# Fitting an antibody to an Ldh family oxidoreductase

This mostly helical site mixes greasy leucine, methionine and valine side chains with acidic ones. How can an antibody cover the former while finding polar partners for the latter?

The target, an Ldh family oxidoreductase or one domain of it: MALESFKAQISLLLEEMVNQPEDQHEIQEQLREKLREMRAMGLPLPADLVELEKRLDDDFYAAGT

The starting antibody Fv: VH: DVQLVESGGGLVQPGGSRKLSCAASGFTIDRTIMHWVRQAPEKGLEWVAYIIPGISFGYYADTVKGRFTISRDNPKNTLFLQMTSLRSEDTAMYYCARQAVSRGRRQRALDVWGAGTTVTVSS VL: DIQLTQSPASLAVSLGQRVTISCRASESVIYDGNNFMQWYQQKPGQPPKLLIYAASNLESGVPARFSGSGSGTDFSLNIHPVEEDDIAMYFCQQGLIPPFTFGGGTKLEIK

Predicted structure:
Amino acid sequence: MALESFKAQISLLLEEMVNQPEDQHEIQEQLREKLREMRAMGLPLPADLVELEKRLDDDFYAAGT
Amino acid sequence: DVQLVESGGGLVQPGGSRKLSCAASGFTIDRTIMHWVRQAPEKGLEWVAYIIPGISFGYYADTVKGRFTISRDNPKNTLFLQMTSLRSEDTAMYYCARQAVSRGRRQRALDVWGAGTTVTVSS
Amino acid sequence: DIQLTQSPASLAVSLGQRVTISCRASESVIYDGNNFMQWYQQKPGQPPKLLIYAASNLESGVPARFSGSGSGTDFSLNIHPVEEDDIAMYFCQQGLIPPFTFGGGTKLEIK
Repeated sequence: MALESFKAQISLLLEEMVNQPEDQHEIQEQLREKLREMRAMGLPLPADLVELEKRLDDDFYAAGT
Repeated sequence: DVQLVESGGGLVQPGGSRKLSCAASGFTIDRTIMHWVRQAPEKGLEWVAYIIPGISFGYYADTVKGRFTISRDNPKNTLFLQMTSLRSEDTAMYYCARQAVSRGRRQRALDVWGAGTTVTVSS
Repeated sequence: DIQLTQSPASLAVSLGQRVTISCRASESVIYDGNNFMQWYQQKPGQPPKLLIYAASNLESGVPARFSGSGSGTDFSLNIHPVEEDDIAMYFCQQGLIPPFTFGGGTKLEIK
């Protein structure tokens, strides 16, 4: 239940990023926060979401450095 | 004139590799969510993968995770499916499909499909 | 994963009759007030064609004799009156939670 809800929210944020490119930075931060929230709750991240987290962290780390 | 044309199918041995192509025309894939869907003989449709443009994030069905890679070449307006470690159960017609532009709740409908390309995994 | 169960698996009807095909989802496919359920038609030797999106909306160019209904977990595709051109497989698909699964399909024939 909780894992499926996060999967739905993440997939919809990914779609919103495509539809709202002017908000891309804000949406990427929302994605990072959802992934952090999943980890804080002790939910296991499937390999696909670990890859997403890595791609977002590369962009975030570069921009934040 | 929106069209999708798949190619690259054929006969392959188990454990082999194959890269499928999907050439798009009438729209650009660089801002479009694209999917692969397959259909084994005498069976229903099975969703395989999609790719999010921009960050180029691919998501896969469990049956293909770790073996298949979805990708694209935006200058060529072409979607790809790289398949490795092929098994007999991967034998299917492979379709590429466009996710409808989300103008007011299309809810991930696949509005354009190619004619498909057949992959046969046989020893 | 959300499993979709279609019924019946096949049916044969006379021209002009009403057909109802059901699709039941293992979990609700509503998010933010929207149903993430589509219906596709697949004629022999052709790729699938979108008929209905978001449970009840007709895709452009689809005849009005097709309609969709339902919400949450229970959905229906209705065809009335059935015409010979409707001989096909019909599939539902959920679009809320990847993997975006399809129903097992329903084969429609004219007797």

Numbering runs sequentially along each chain. All structures and binding effects here, however believable, are computed rather than measured. Each mutant is made from, and compared with, the current lead, initially the starting Fv.

## Heavy-chain F57M + R108L + light-chain Y31W + L96V

Heavy-chain F57 rests against target L14, D48, E51 and L52, while R108 hydrogen-bonds to target S11 and salt-bridges E15. Light-chain Y31 covers target Q9 and L12; L96 meets target A8 and S11. Would these mutations be a step backward?

Prediction: Yes, modelled binding worsens sharply. No reliable bound structure emerges, but reshaping four contact residues together may disturb too much.

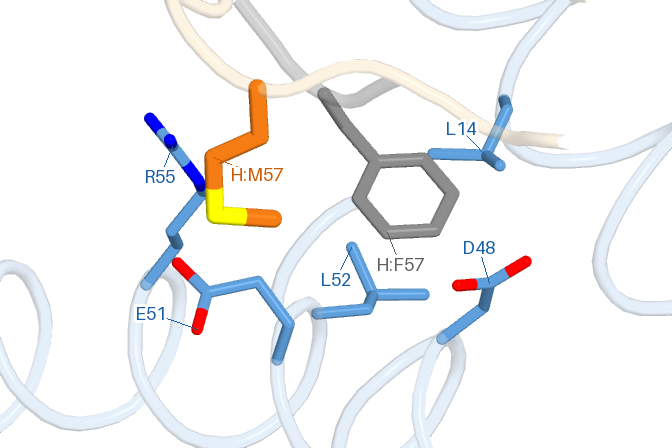
Heavy-chain F57M overlaid on the earlier pose, with the old side chain gray, the new orange, and target L14, D48, E51 and L52 blue. Throughout, dashed lines are the polar contacts of just the one model drawn; some don't hold up in repeat predictions, and the text doesn't count them.

## Heavy-chain A100L + R108Q + light-chain I30Y

Of these residues, only heavy-chain R108 steadily touches the target, at S11, L12 and E15. Categorise the mutant: affinity-enhancing, affinity-reducing or affinity-neutral.

Prediction: Affinity-reducing, plainly so in the model. Its placement is uncertain, leaving the cause unclear.

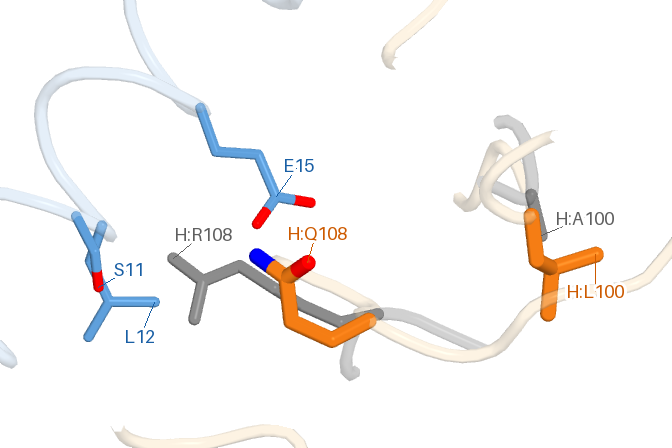
Heavy-chain R108Q + A100L overlaid on the earlier pose, near target S11, L12 and E15.

## Heavy-chain S56N + V101Q + R108N

Heavy-chain S56 grazes target R55, V101 has no steady partner, and R108 holds target S11 and E15. True or false: these mutations strengthen predicted binding.

Prediction: True, computed binding improves, and this becomes the current lead. Heavy-chain N56 forms a backbone hydrogen bond with target R55, Q101 brushes target V18 and N19, and N108 only skims target S11 and E15. Heavy-chain Q99 loses its hydrogen bond to target E15, and light-chain P98 loosens from target S11. The contacts hardly explain the gain, but the R108 salt bridge appears dispensable.

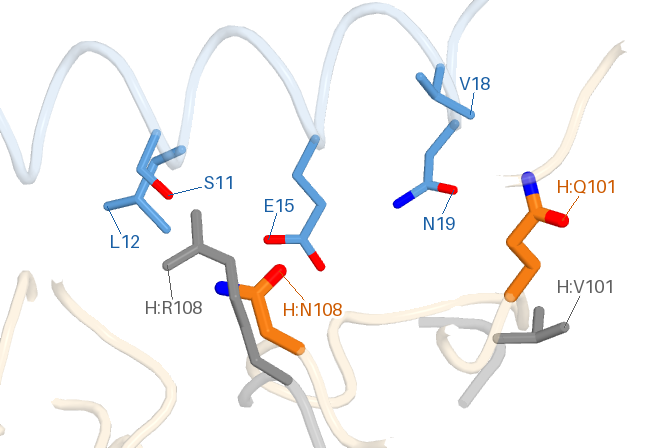
Heavy-chain R108N + V101Q near target S11, E15, V18 and N19.

## Heavy-chain I29F + I52V + Q99H

Heavy-chain I29 has no steady partner, I52 lies against target L14, and Q99 now grazes target E15. Would these mutations set the binder back?

Prediction: No, modelled binding takes a step forward, and all three are kept. Heavy-chain F29 stays off the target, V52 retains target L14, and H99 lies against and hydrogen-bonds to target E15. A ring donating a hydrogen bond to that carboxylate plausibly helps, though its effect is not isolated.

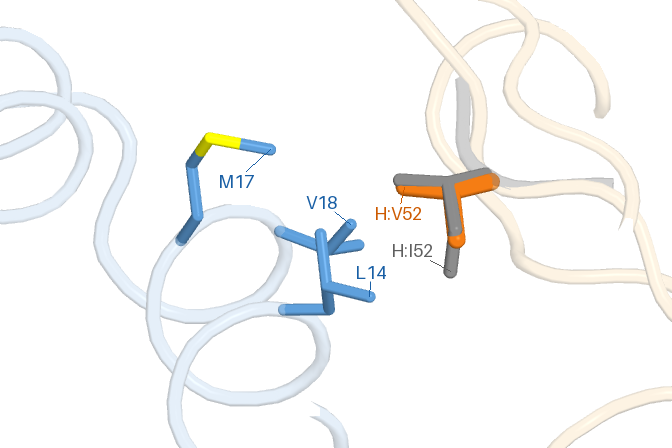
Heavy-chain I52V beside target L14, M17 and V18.

## Heavy-chain H99R + light-chain Y31L + I97K

Heavy-chain H99 bonds to target E15. Light-chain Y31 covers target Q9 and L12, and I97 meets target E4 and A8. Is this mutant affinity-enhancing, affinity-reducing or affinity-neutral?

Prediction: Strongly affinity-reducing in the model, with no dependable placement. Positive charge near acidic residues may not repay the loss of fitted rings and nonpolar contact.

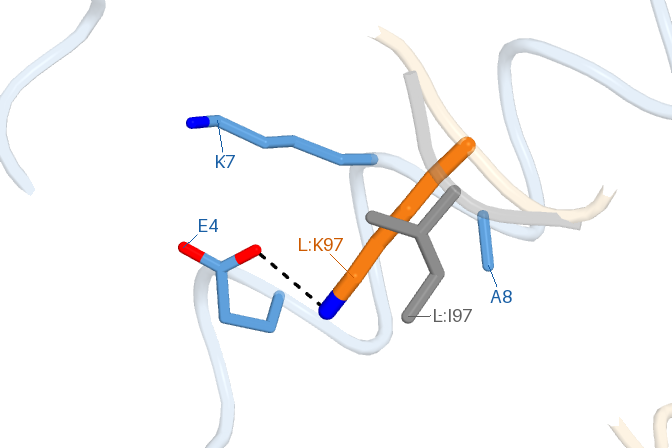
Light-chain I97K near target E4, K7 and A8.

## Heavy-chain R31G + Y59E + R106Y + light-chain Y31R

Heavy-chain R31 grazes target V18, Y59 lies against target D48, and R106 against target E15. Light-chain Y31 covers target Q9 and L12. True or false: predicted binding strengthens.

Prediction: False; computed binding gets much weaker. The complex is unresolved, but heavy-chain E59 could repel target D48, and arginine may cover target L12 poorly.

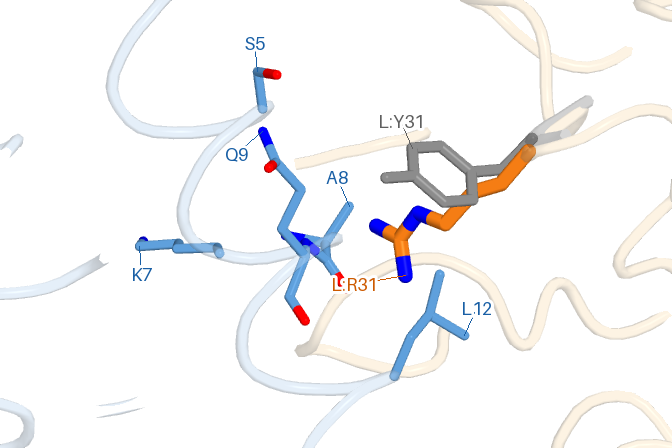
Light-chain Y31R overlaid on the earlier pose, near target A8, Q9 and L12.

## Light-chain Y31E + L96R + P98I

Light-chain Y31 covers target Q9 and L12, L96 meets target A8, and P98 skims target K7 and S11. Would this be a step backward?

Prediction: Yes, expected binding falls steeply, and no trustworthy arrangement appears. Placing charges against the target's alanine and leucine probably costs hydration without supplying partners.

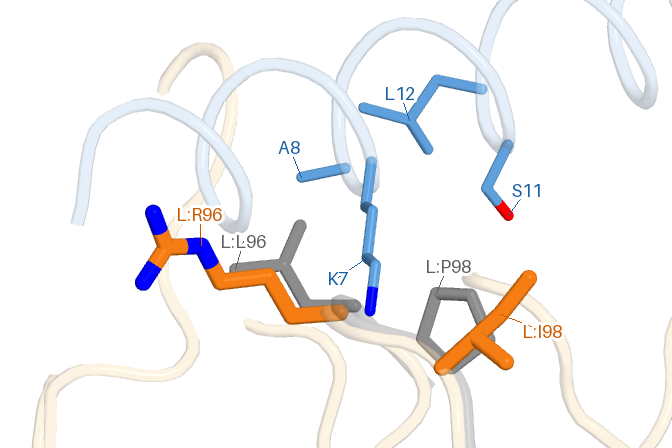
Light-chain P98I + L96R overlaid on the earlier pose, near target K7, A8, S11 and L12.

## Heavy-chain A100K + R106K + light-chain E27D + P98E

Heavy-chain A100 lacks a steady partner, and R106 lies against target E15. Light-chain E27 grazes target M1, and P98 target K7 and S11. Does this enhance, reduce or preserve predicted affinity?

Prediction: It greatly reduces computed affinity. With the docking uncertain, no cause stands out, though removing proline may loosen the light-chain loop.

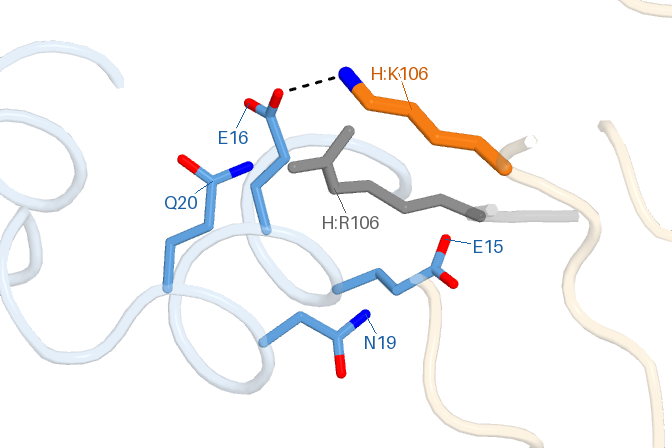
Heavy-chain R106K near target E15, E16, N19 and Q20.

## Heavy-chain F57W + Y59D + Q101I

Heavy-chain F57 spans target L14, D48, E51 and L52, Y59 meets target D48, and Q101 brushes target V18 and N19. True or false: modelled binding strengthens.

Prediction: False; predicted binding is far weaker, without a credible complex. Tryptophan may be too bulky, and aspartate, like glutamate earlier, could repel target D48.

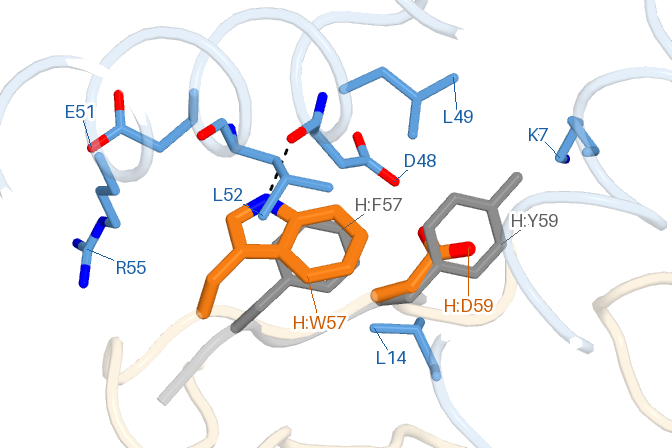
Heavy-chain F57W + Y59D near target L14, D48, E51 and L52.

## Heavy-chain A100L + S102K + Q107S + light-chain Y31F

Heavy-chain A100 and S102 have no steady partners, and Q107 grazes target E15. Light-chain Y31 covers target Q9 and L12. Would these mutations be a setback?

Prediction: No, computed binding advances, giving a new current lead. Light-chain F31 keeps both contacts, suggesting that the ring matters more than the hydroxyl. Heavy-chain L100 skims target E15, while K102 and S107 make backbone hydrogen bonds with target N19 and E15, respectively.

Nearby, heavy-chain Q101 bonds to the backbone of target V18, R103 salt-bridges target E22, and R106 meets target L12, although light-chain I97 leaves target E4. The heavy-chain CDR3 loop seems better seated, but the mutations share the credit.

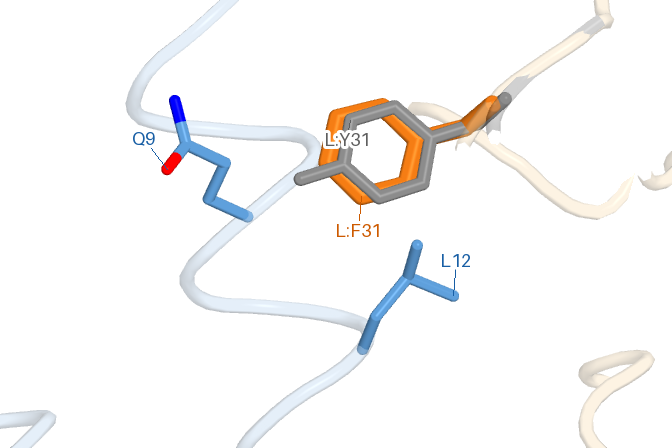
Light-chain Y31F beside target Q9 and L12.

## Heavy-chain V52L + I55V + R106K

Heavy-chain V52 touches target L14, and R106 target L12. Heavy-chain I55 rests on target M17 and D59, with a backbone hydrogen bond to target R55. Categorise the expected effect on affinity.

Prediction: Heavily affinity-reducing in the model, with no settled position. Even these conservative swaps may spoil a close fit, since leucine branches differently and lysine lacks arginine's flat tip.

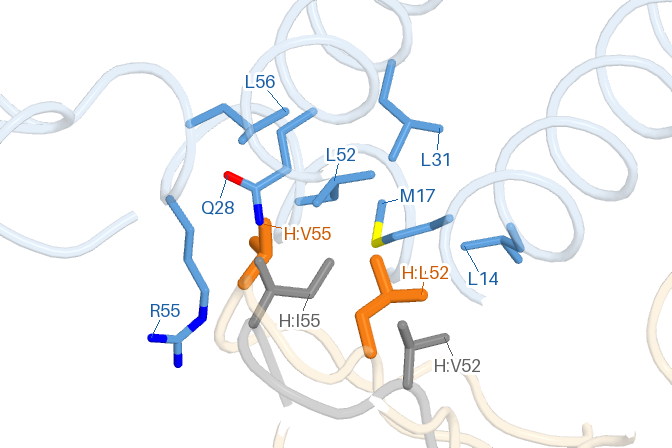
Heavy-chain I55V + V52L near target L14, M17, L52 and R55.

## Heavy-chain I55E + F57I + S107K + light-chain I97Y

Heavy-chain I55 meets target M17, R55 and D59, F57 spans the patch around target L14 and L52, and S107 bonds to target E15. Light-chain I97 touches target A8. True or false: predicted binding strengthens.

Prediction: False; modelled binding drops drastically. No firm geometry results, but heavy-chain E55 could repel target D59, and isoleucine lacks phenylalanine's broad face.

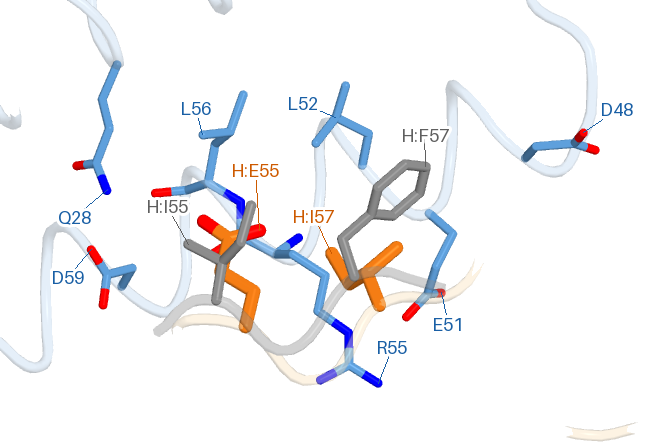
Heavy-chain I55E + F57I overlaid on the earlier pose, near target D48, L52, R55 and D59.

## Heavy-chain Y50W + L100F + light-chain F36D

Heavy-chain Y50 grazes target S11 and L14, and L100 target E15. Light-chain F36 rests on target L12. Would this be a step backward?

Prediction: Yes, computed binding worsens greatly, and the antibody shifts. Heavy-chain W50 hydrogen-bonds to target S11 and presses on target L12 and E15, but heavy-chain F100 and light-chain D36 lack steady contacts. Heavy-chain I33 and I55 gain packing, yet I55 loses its bond to target R55, and F57 leaves target E51 and L52. The new contacts apparently cannot replace the old fit.

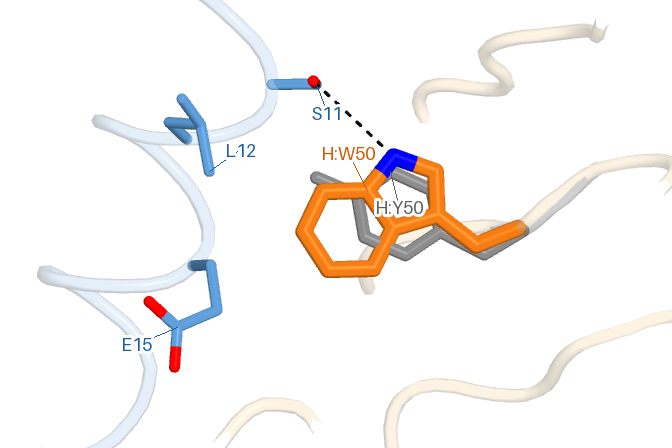
Heavy-chain Y50W near target S11, L12 and E15, with the old binder overlaid on the new pose.

## Heavy-chain L100I + light-chain F31Q + F36L

Heavy-chain L100 skims target E15. Light-chain F31 and F36 both cover target L12, and F31 also meets target Q9. Is this affinity-enhancing, affinity-reducing or affinity-neutral?

Prediction: Markedly affinity-reducing by computation, with no convincing placement. Removing both rings probably leaves target L12 poorly covered.

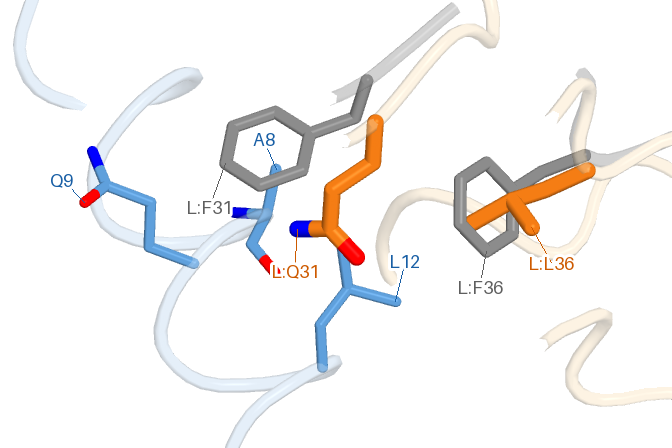
Light-chain F31Q + F36L overlaid on the earlier pose, near target A8, Q9 and L12.

## Heavy-chain R31K + F57K + L100Y

Heavy-chain R31 grazes target V18, L100 skims target E15, and F57 spans target L14, D48, E51 and L52. True or false: expected binding strengthens.

Prediction: False; predicted binding is much weaker, and the docking unreliable. Lysine might suit the target's two acids, but probably cannot cover its leucines as phenylalanine does.

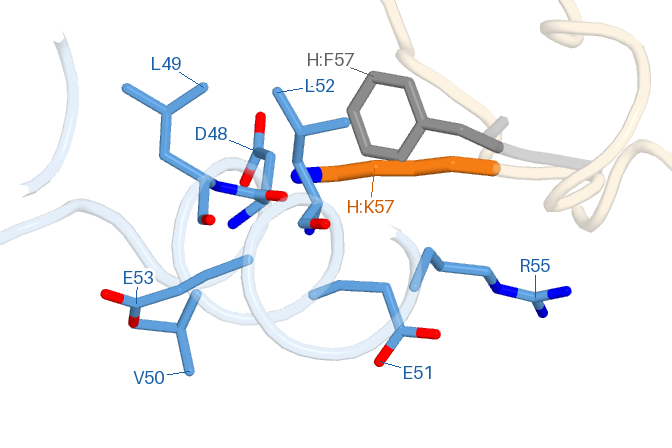
Heavy-chain F57K overlaid on the earlier pose, near target D48, E51 and L52.

## What this target wants

The best design carries heavy-chain I29F + I52V + S56N + Q99H + A100L + V101Q + S102K + Q107S + R108N and light-chain Y31F. It is predicted to bind far better than the start, with moderate confidence in its interface.

Its sequence: VH: DVQLVESGGGLVQPGGSRKLSCAASGFTFDRTIMHWVRQAPEKGLEWVAYIVPGINFGYYADTVKGRFTISRDNPKNTLFLQMTSLRSEDTAMYYCARHLQKRGRRSNALDVWGAGTTVTVSS VL: DIQLTQSPASLAVSLGQRVTISCRASESVIFDGNNFMQWYQQKPGQPPKLLIYAASNLESGVPARFSGSGSGTDFSLNIHPVEEDDIAMYFCQQGLIPPFTFGGGTKLEIK

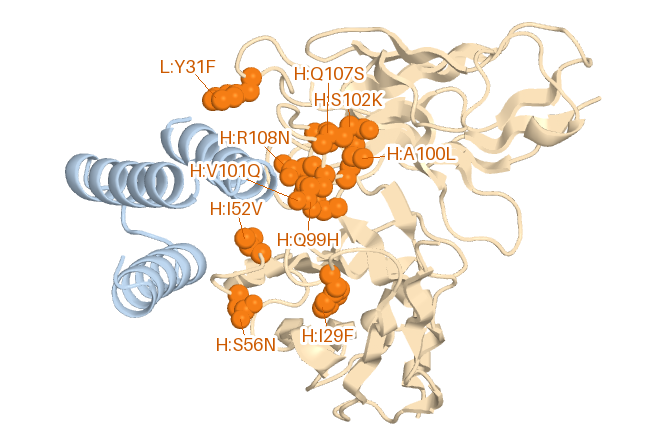
The final complex, with the target pale blue, the binder pale orange, and mutated side chains as orange spheres.

The predictions favor fitted nonpolar side chains over the target's greasy patches: heavy-chain F57 and V52 at target L14, heavy-chain I55 at target M17, and light-chain F31 and F36 at target L12. Light-chain L96 and I97 cover target A8.

They also favor polar partners along the target's first helix and following loop. Heavy-chain H99, S107 and N108 hydrogen-bond with target E15, Q101 and K102 with target V18 and N19, and R103 pairs with target E22. At the site's other side, heavy-chain K65 pairs with target D48.

Since mutations always come in groups, individual preferences remain inferences. The predictions discourage replacing heavy-chain F57, putting acids at heavy-chain 55 or 59, introducing charges at light-chain 31, 36 or 96, and straying from a tyrosine or phenylalanine ring at light-chain 31.